The surface of the Holliday junction branch migration complex subunit RuvA covered by this antibody Fv was largely helical, with lysines and acidic side chains set among small polar and hydrophobic residues. The protein came from an unclassified Rickettsiales bacterium. All structures and binding effects were predicted from computer models of the interface, and none was measured.

Target sequence: MIVKLNGSLDFINDDSIHIEVNGVVYRVFISTKDFKNLSKVGEAIEINIHEILREDARYLFGFLSLDEKLIFEDLIKVQGVGGKMALNIIGSLDVDEIVRTVRENNTINFTKISGIGNKVSQRLINELKDKIDKGLYNIQEDNLGSKSESSIYNDLSSCLVNLGYQLKICEEVSRRVLNQNKDIRLEESIPIALKIIKTYQTKV

Starting Fv: VH: QVQLVQSGAEVKKPGASVKVSCKASGYTFTKYTIHWVRQAPGQGLEWMGEIKPKNGKTNYNEKFKSRVTMTRDTSTSTVYMELSSLRSEDTAVYYCARERRNNYLGLWGQGTTVTVSS VL: DIQMTQSPSSLSASVGDRVTITCRASQGVRNLLAWYQQKPGKAPKLLIYSALFDATGVPSRFSGSGSGTDFTFTISSLQPEDIATYYCQQSFSDPYTFGQGTKLEIK

Numbering runs sequentially along each chain. Antibody residues are labelled VH or VL, and all others belong to RuvA. In the starting model, VH Arg100 and VH Arg101 of CDR-H3 paired with Asp94, Asp96 and Glu97. CDR-L1 lay against Thr32, and CDR-L2 covered Ser92 and Leu93. This Fv was the first working design.

Predicted binding after VH p.Lys54Phe/VH p.Asn102Thr/VL p.Arg30His was better than that of the working design. In CDR-H3, VH Asn102 had only grazed Lys33 and Lys36, whereas the threonine packed against Lys33. VH Phe54 gave up the lysine's salt bridge to Asp142, and VL His30 kept the arginine's contact with Thr32 but not those with Asp14 and Phe35. The Fv shifted, and VH Glu99 gained a salt bridge to Lys36. No substitution could be credited alone, and all three were carried forward.

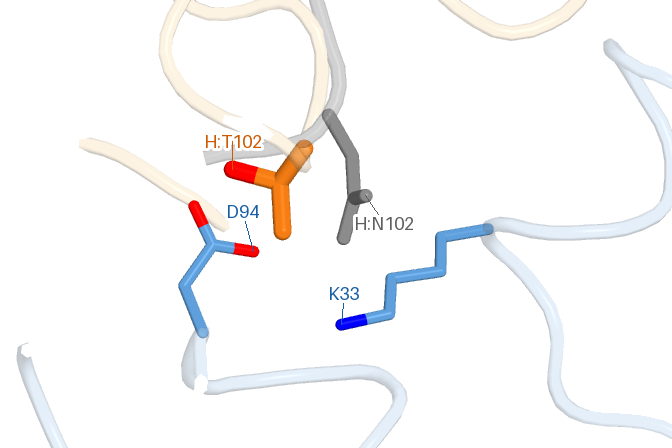
VH p.Asn102Thr near Lys33 and Asp94, with the old binder laid onto the new pose, the old side chain gray, the new one orange and target residues blue. Here and below, any dashes link polar atoms that lie close in one sampled model; the text counts only contacts that most of the models share.

VH p.Asn103His was expected to leave the stability of the complex essentially unchanged. The asparagine, in CDR-H3, had hardly reached Lys36, while the histidine packed on Lys33 and Lys36 and hydrogen-bonded to the Lys33 backbone. As the pose moved, VL Tyr96 bonded to Lys36 and VH Thr102 left Lys33 for Leu93. The added contacts brought no net benefit, and the asparagine stayed.

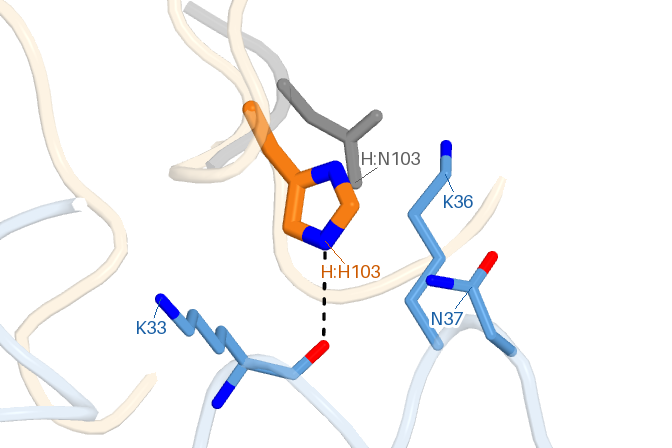
VH p.Asn103His with Lys33, Lys36 and Asn37.

VL p.Asn31Val, when placed in the working design, shifted predicted binding very unfavorably. This CDR-L1 asparagine had hydrogen-bonded to Thr32 and Ser92, joining two separate stretches of the target. The mutant could not be positioned reliably and was dropped. A valine side chain cannot make such bonds, which plausibly explained the loss.

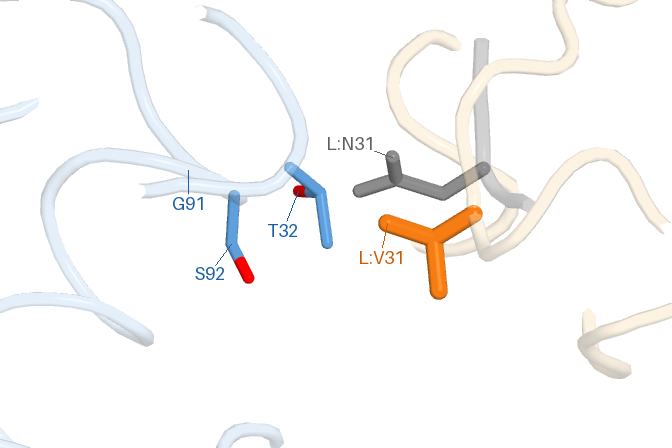
VL p.Asn31Val with Thr32, Gly91 and Ser92.

Swapped into the working design, VH p.Arg100Lys/VH p.Asn103Trp/VL p.Leu32Trp severely impaired modelled binding. VH Arg100 had formed salt bridges with Asp96 and Glu97, VL Leu32 had packed on Lys33, and VH Asn103 had skimmed Lys36. No dependable pose emerged. The tryptophans may have crowded the lysines, or VH Lys100 may have spanned the carboxylates less well than arginine's broad guanidinium group. The set was discarded.

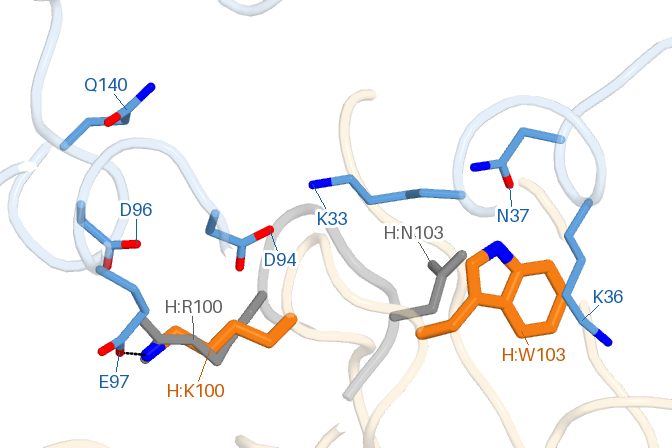
VH p.Arg100Lys/VH p.Asn103Trp with Lys33, Lys36, Asn37, Asp94, Asp96, Glu97 and Gln140.

With VH p.Glu99Gln/VL p.Phe92Leu/VL p.Ser93Ile, predicted binding held steady. The neutral VH Gln99 reduced the salt bridge with Lys36 to a hydrogen bond. In CDR-L3, VL Leu92 was as marginal a contact as the phenylalanine, and neither residue at VL position 93 engaged the target consistently. The pose shifted, again moving VH Thr102 from Lys33 to Leu93. The working design was retained.

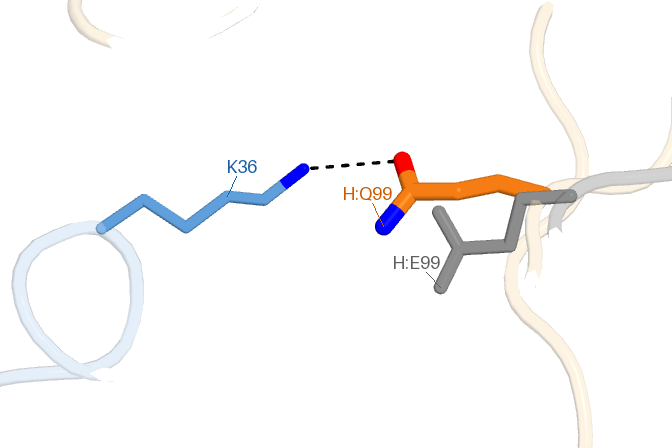
VH p.Glu99Gln with Lys36.

For VH p.Glu99Gln/VH p.Asn103Gly/VL p.Asp54Pro, the computed consequence was much worse binding. The mutant lacked the charge that had paired with Lys36, along with side chains that had lightly touched Lys36 and Lys112. Its placement was too uncertain to interpret, and it was set aside. Since VH Gln99 had been tolerated in the preceding mutant, a loosening of CDR-H3 by glycine or a distortion of CDR-L2 by proline seemed likelier causes.

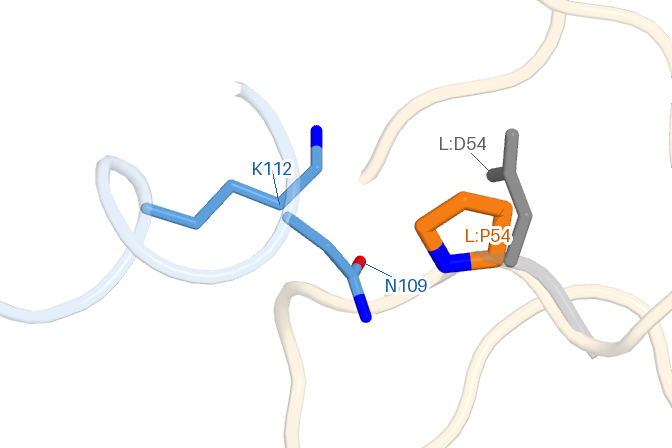
VL p.Asp54Pro with Asn109 and Lys112.

Predicted binding after VH p.Thr28Asn was on par with that of the working design. The CDR-H1 threonine had hydrogen-bonded to Glu141 through both backbone and side chain, whereas the asparagine made no lasting contact. In the shifted pose, VL Thr56 bonded to the target's Arg100. Either this compensated or the bonds to the Glu141 loop were worth little. The substitution was not kept.

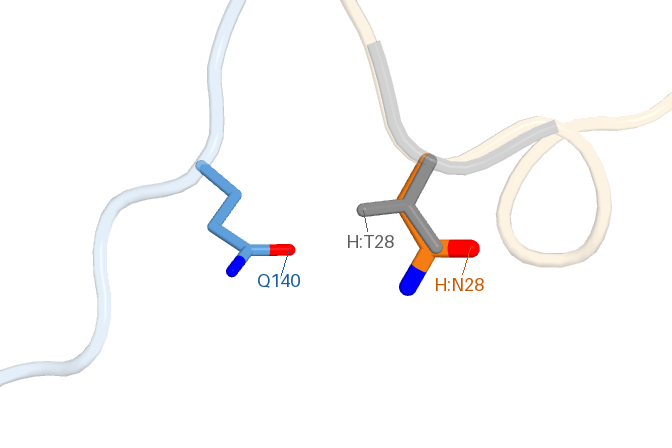
VH p.Thr28Asn near Gln140, with the old binder laid onto the new pose.

VL p.Phe92Leu alone was expected to strengthen the complex. The phenylalanine had only brushed Phe35 and Lys36, but the leucine packed against Phe35, perhaps because a smaller, branched side chain fitted more easily beside that ring. The Fv resettled, bringing VL His30 onto Phe35 and VL Asp54 into a salt bridge with Lys112. The earlier mutant containing this leucine had shown no gain, suggesting that its companion substitutions had cancelled the benefit. This mutant became the working design.

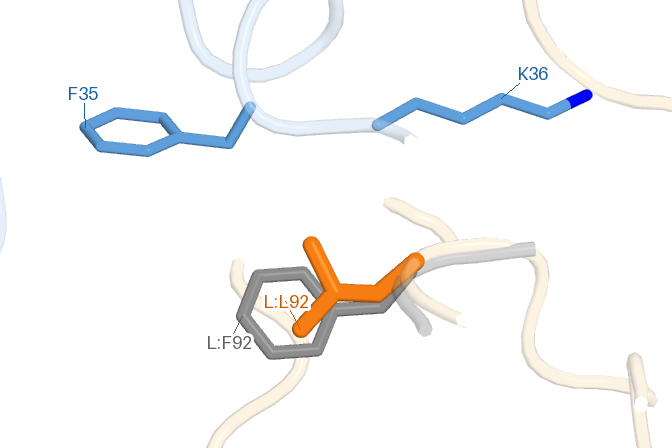
VL p.Phe92Leu with Phe35 and Lys36.

VH p.Asn103Gln/VL p.Leu92Asp/VL p.Tyr96Val, when introduced into that design, shifted modelled binding sharply for the worse. VH Asn103 had by then been hydrogen-bonding to and packing on Lys36, VL Tyr96 had packed on the same lysine, and VL Leu92 on Phe35. No trustworthy pose was obtained. Placing a carboxylate beside an aromatic ring while shrinking the cover over Lys36 probably disrupted this patch. None of the substitutions was kept.

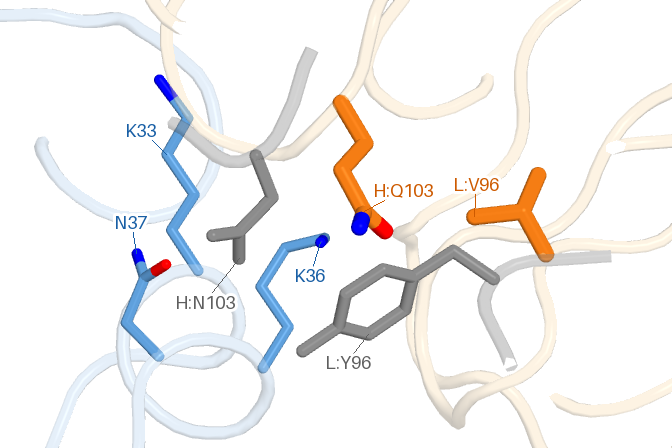
VH p.Asn103Gln/VL p.Tyr96Val with Lys33, Lys36 and Asn37.

Swapped into the working design, VH p.Tyr104His boosted predicted binding. Its own contacts did not explain this, since the CDR-H3 tyrosine had scarcely touched Glu97 and the histidine had no stable partner. The smaller ring may have allowed the accompanying change of pose, in which VH Glu50 formed a salt bridge with Lys36 and VH Lys52 bonded to Asn37, despite nearing the like charge of Lys36. Contacts were lost between VH Asn103 and Lys36, VL His30 and Phe35, and VL Asn31 and Thr32. The histidine was carried forward.

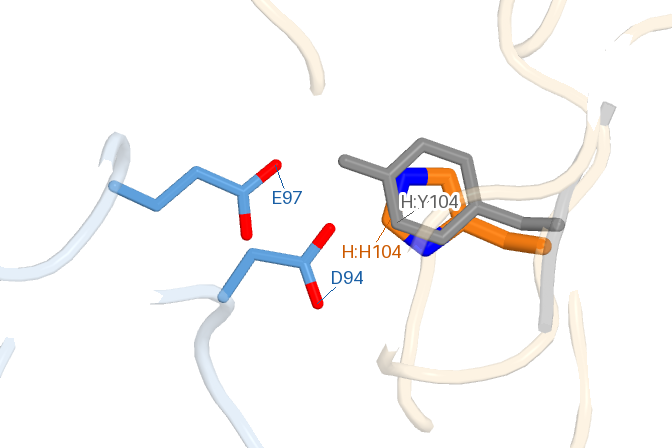
VH p.Tyr104His with Asp94 and Glu97.

With VH p.Lys31Arg, computed binding stayed about the same. The CDR-H1 lysine had made glancing contact with Asn138, and the arginine formed a salt bridge with Asp67. An exposed ion pair often gains little over the separately hydrated charges, which may have been the case here. The lysine remained.

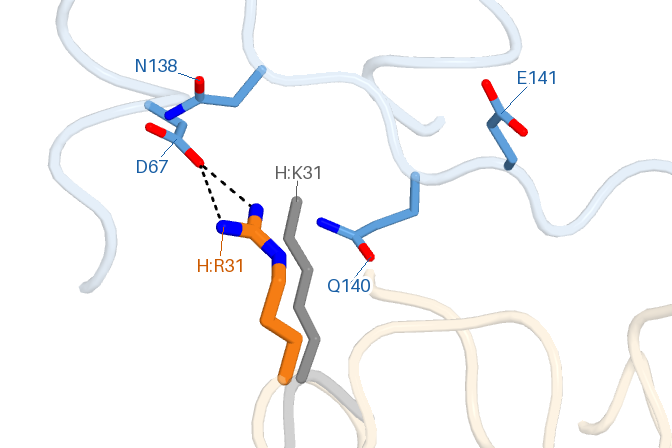
VH p.Lys31Arg with Asp67, Asn138, Gln140 and Glu141.

The predicted consequence of VH p.Arg98Ile/VH p.Asn103Asp/VL p.Leu92Gln was far weaker binding. VH Ile98 lost the arginine's salt bridge to Asp142. VH Asp103, though opposite in charge to the nearby lysines, kept neither the asparagine's packing on Lys33 nor its bond to that residue's backbone. VL position 92 touched the target only lightly before and after. The pose shifted, separating VH Glu50 from Lys36 and VH Lys52 from Asn37, and new hydrogen bonds from VH Thr102 and VL Asn31 evidently did not compensate. The mutant was not retained.

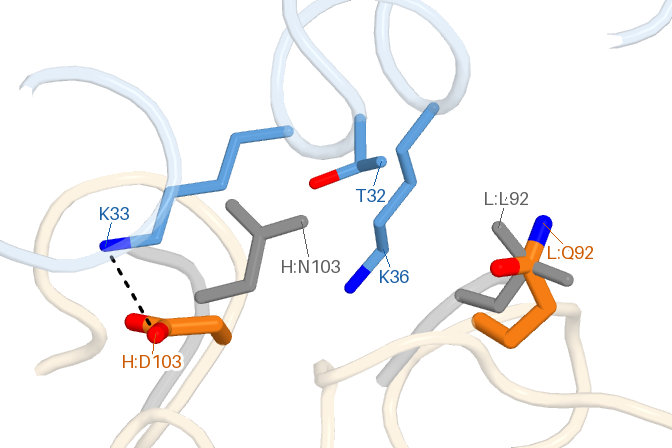
VH p.Asn103Asp/VL p.Leu92Gln with Thr32, Lys33 and Lys36.

Modelled binding after VH p.Tyr32Ser/VL p.Tyr49His/VL p.Ser93Ile was better than that of the working design. At the framework position, VL His49 preserved the tyrosine's hydrogen bond and packing with Glu97 but no longer lay on Leu93. VH Ser32 lost a faint contact with Gln140, and VL Ile93, like the serine, only grazed Lys36. Elsewhere, VH His104 bonded to Asp94, and VH Arg100 packed on Asp94 while giving up its salt bridge to Glu97. The benefit may have come from this rearrangement, though no substitution was isolated. All three were adopted.

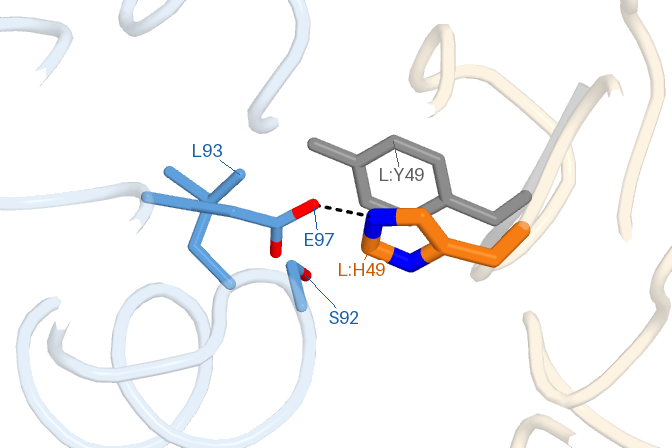
VL p.Tyr49His with Ser92, Leu93 and Glu97.

VH p.Gly26Leu/VH p.Thr102Leu/VL p.Phe53Tyr was expected to leave the complex about as stable as before. VH Leu102 extended the threonine's packing on Ser92, Leu93 and Asp94 to Lys33 and Gly91, but lost its hydrogen bonds to Asp94. VL Tyr53 gained a bond to the Asn109 backbone and lost contact with Ile113, while VH Leu26 lacked even the glycine's slight contact with Glu141. VH Arg100 gained a salt bridge to Asp94, but VH Arg101 left Asp67 and packed on the like-charged Lys33. Gains and losses apparently balanced, and the working design stood.

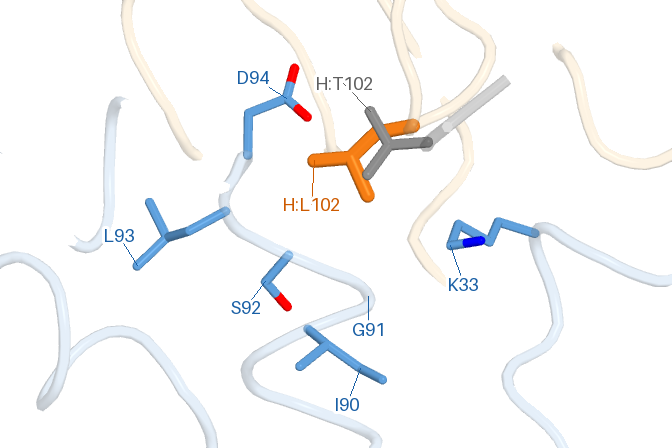
VH p.Thr102Leu with Lys33, Ile90, Gly91, Ser92, Leu93 and Asp94.

The best design overall therefore carried VH p.Tyr32Ser/p.Lys54Phe/p.Asn102Thr/p.Tyr104His and VL p.Arg30His/p.Tyr49His/p.Phe92Leu/p.Ser93Ile. Its interface was modelled with confidence, and it was predicted to bind far better than the starting Fv.

Final Fv: VH: QVQLVQSGAEVKKPGASVKVSCKASGYTFTKSTIHWVRQAPGQGLEWMGEIKPFNGKTNYNEKFKSRVTMTRDTSTSTVYMELSSLRSEDTAVYYCARERRTNHLGLWGQGTTVTVSS VL: DIQMTQSPSSLSASVGDRVTITCRASQGVHNLLAWYQQKPGKAPKLLIHSALFDATGVPSRFSGSGSGTDFTFTISSLQPEDIATYYCQQSLIDPYTFGQGTKLEIK

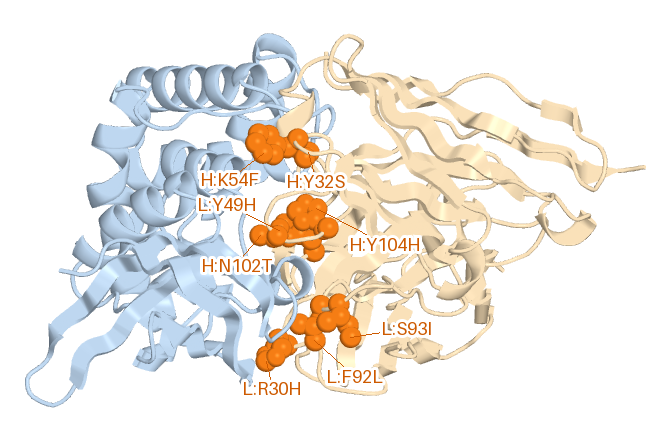
The whole final complex, with RuvA pale blue, the Fv pale orange and side chains that differ from the start shown as orange spheres.

Overall, the predictions favored a binder that matched both the acidic and the basic parts of this surface. VH Arg98, VH Arg100 and VH Arg101 together met Asp67, Glu68, Asp96 and Asp142, while VH Glu50 and VH Glu99 paired with Lys36, supported by VL Tyr96. Hydrogen-bonding side chains suited Asp94 (VH Thr102 and VH His104), Glu97 (VL His49) and Ser92 (VL Asn31 and VL Ser50). Nonpolar packing came from VL Phe53 over Leu93 and Ile113, VL Leu32 on Thr32 and Lys33, and VL Leu92 on Phe35. In single substitutions, leucine was preferred to phenylalanine at VL position 92, and histidine to tyrosine at VH position 104.

The clearest change to avoid was replacing the polar VL Asn31 with valine. Large predicted losses also accompanied tryptophans near Lys33, polar residues at VL position 92, and replacement of VH Arg98 or VH Arg100. All of those mutants also altered VH Asn103, where only histidine was shown to be tolerated, so their causes remained unresolved. Extra contacts did not by themselves improve predicted binding, and the changes that did often used smaller side chains that appeared to let neighboring residues settle against the target.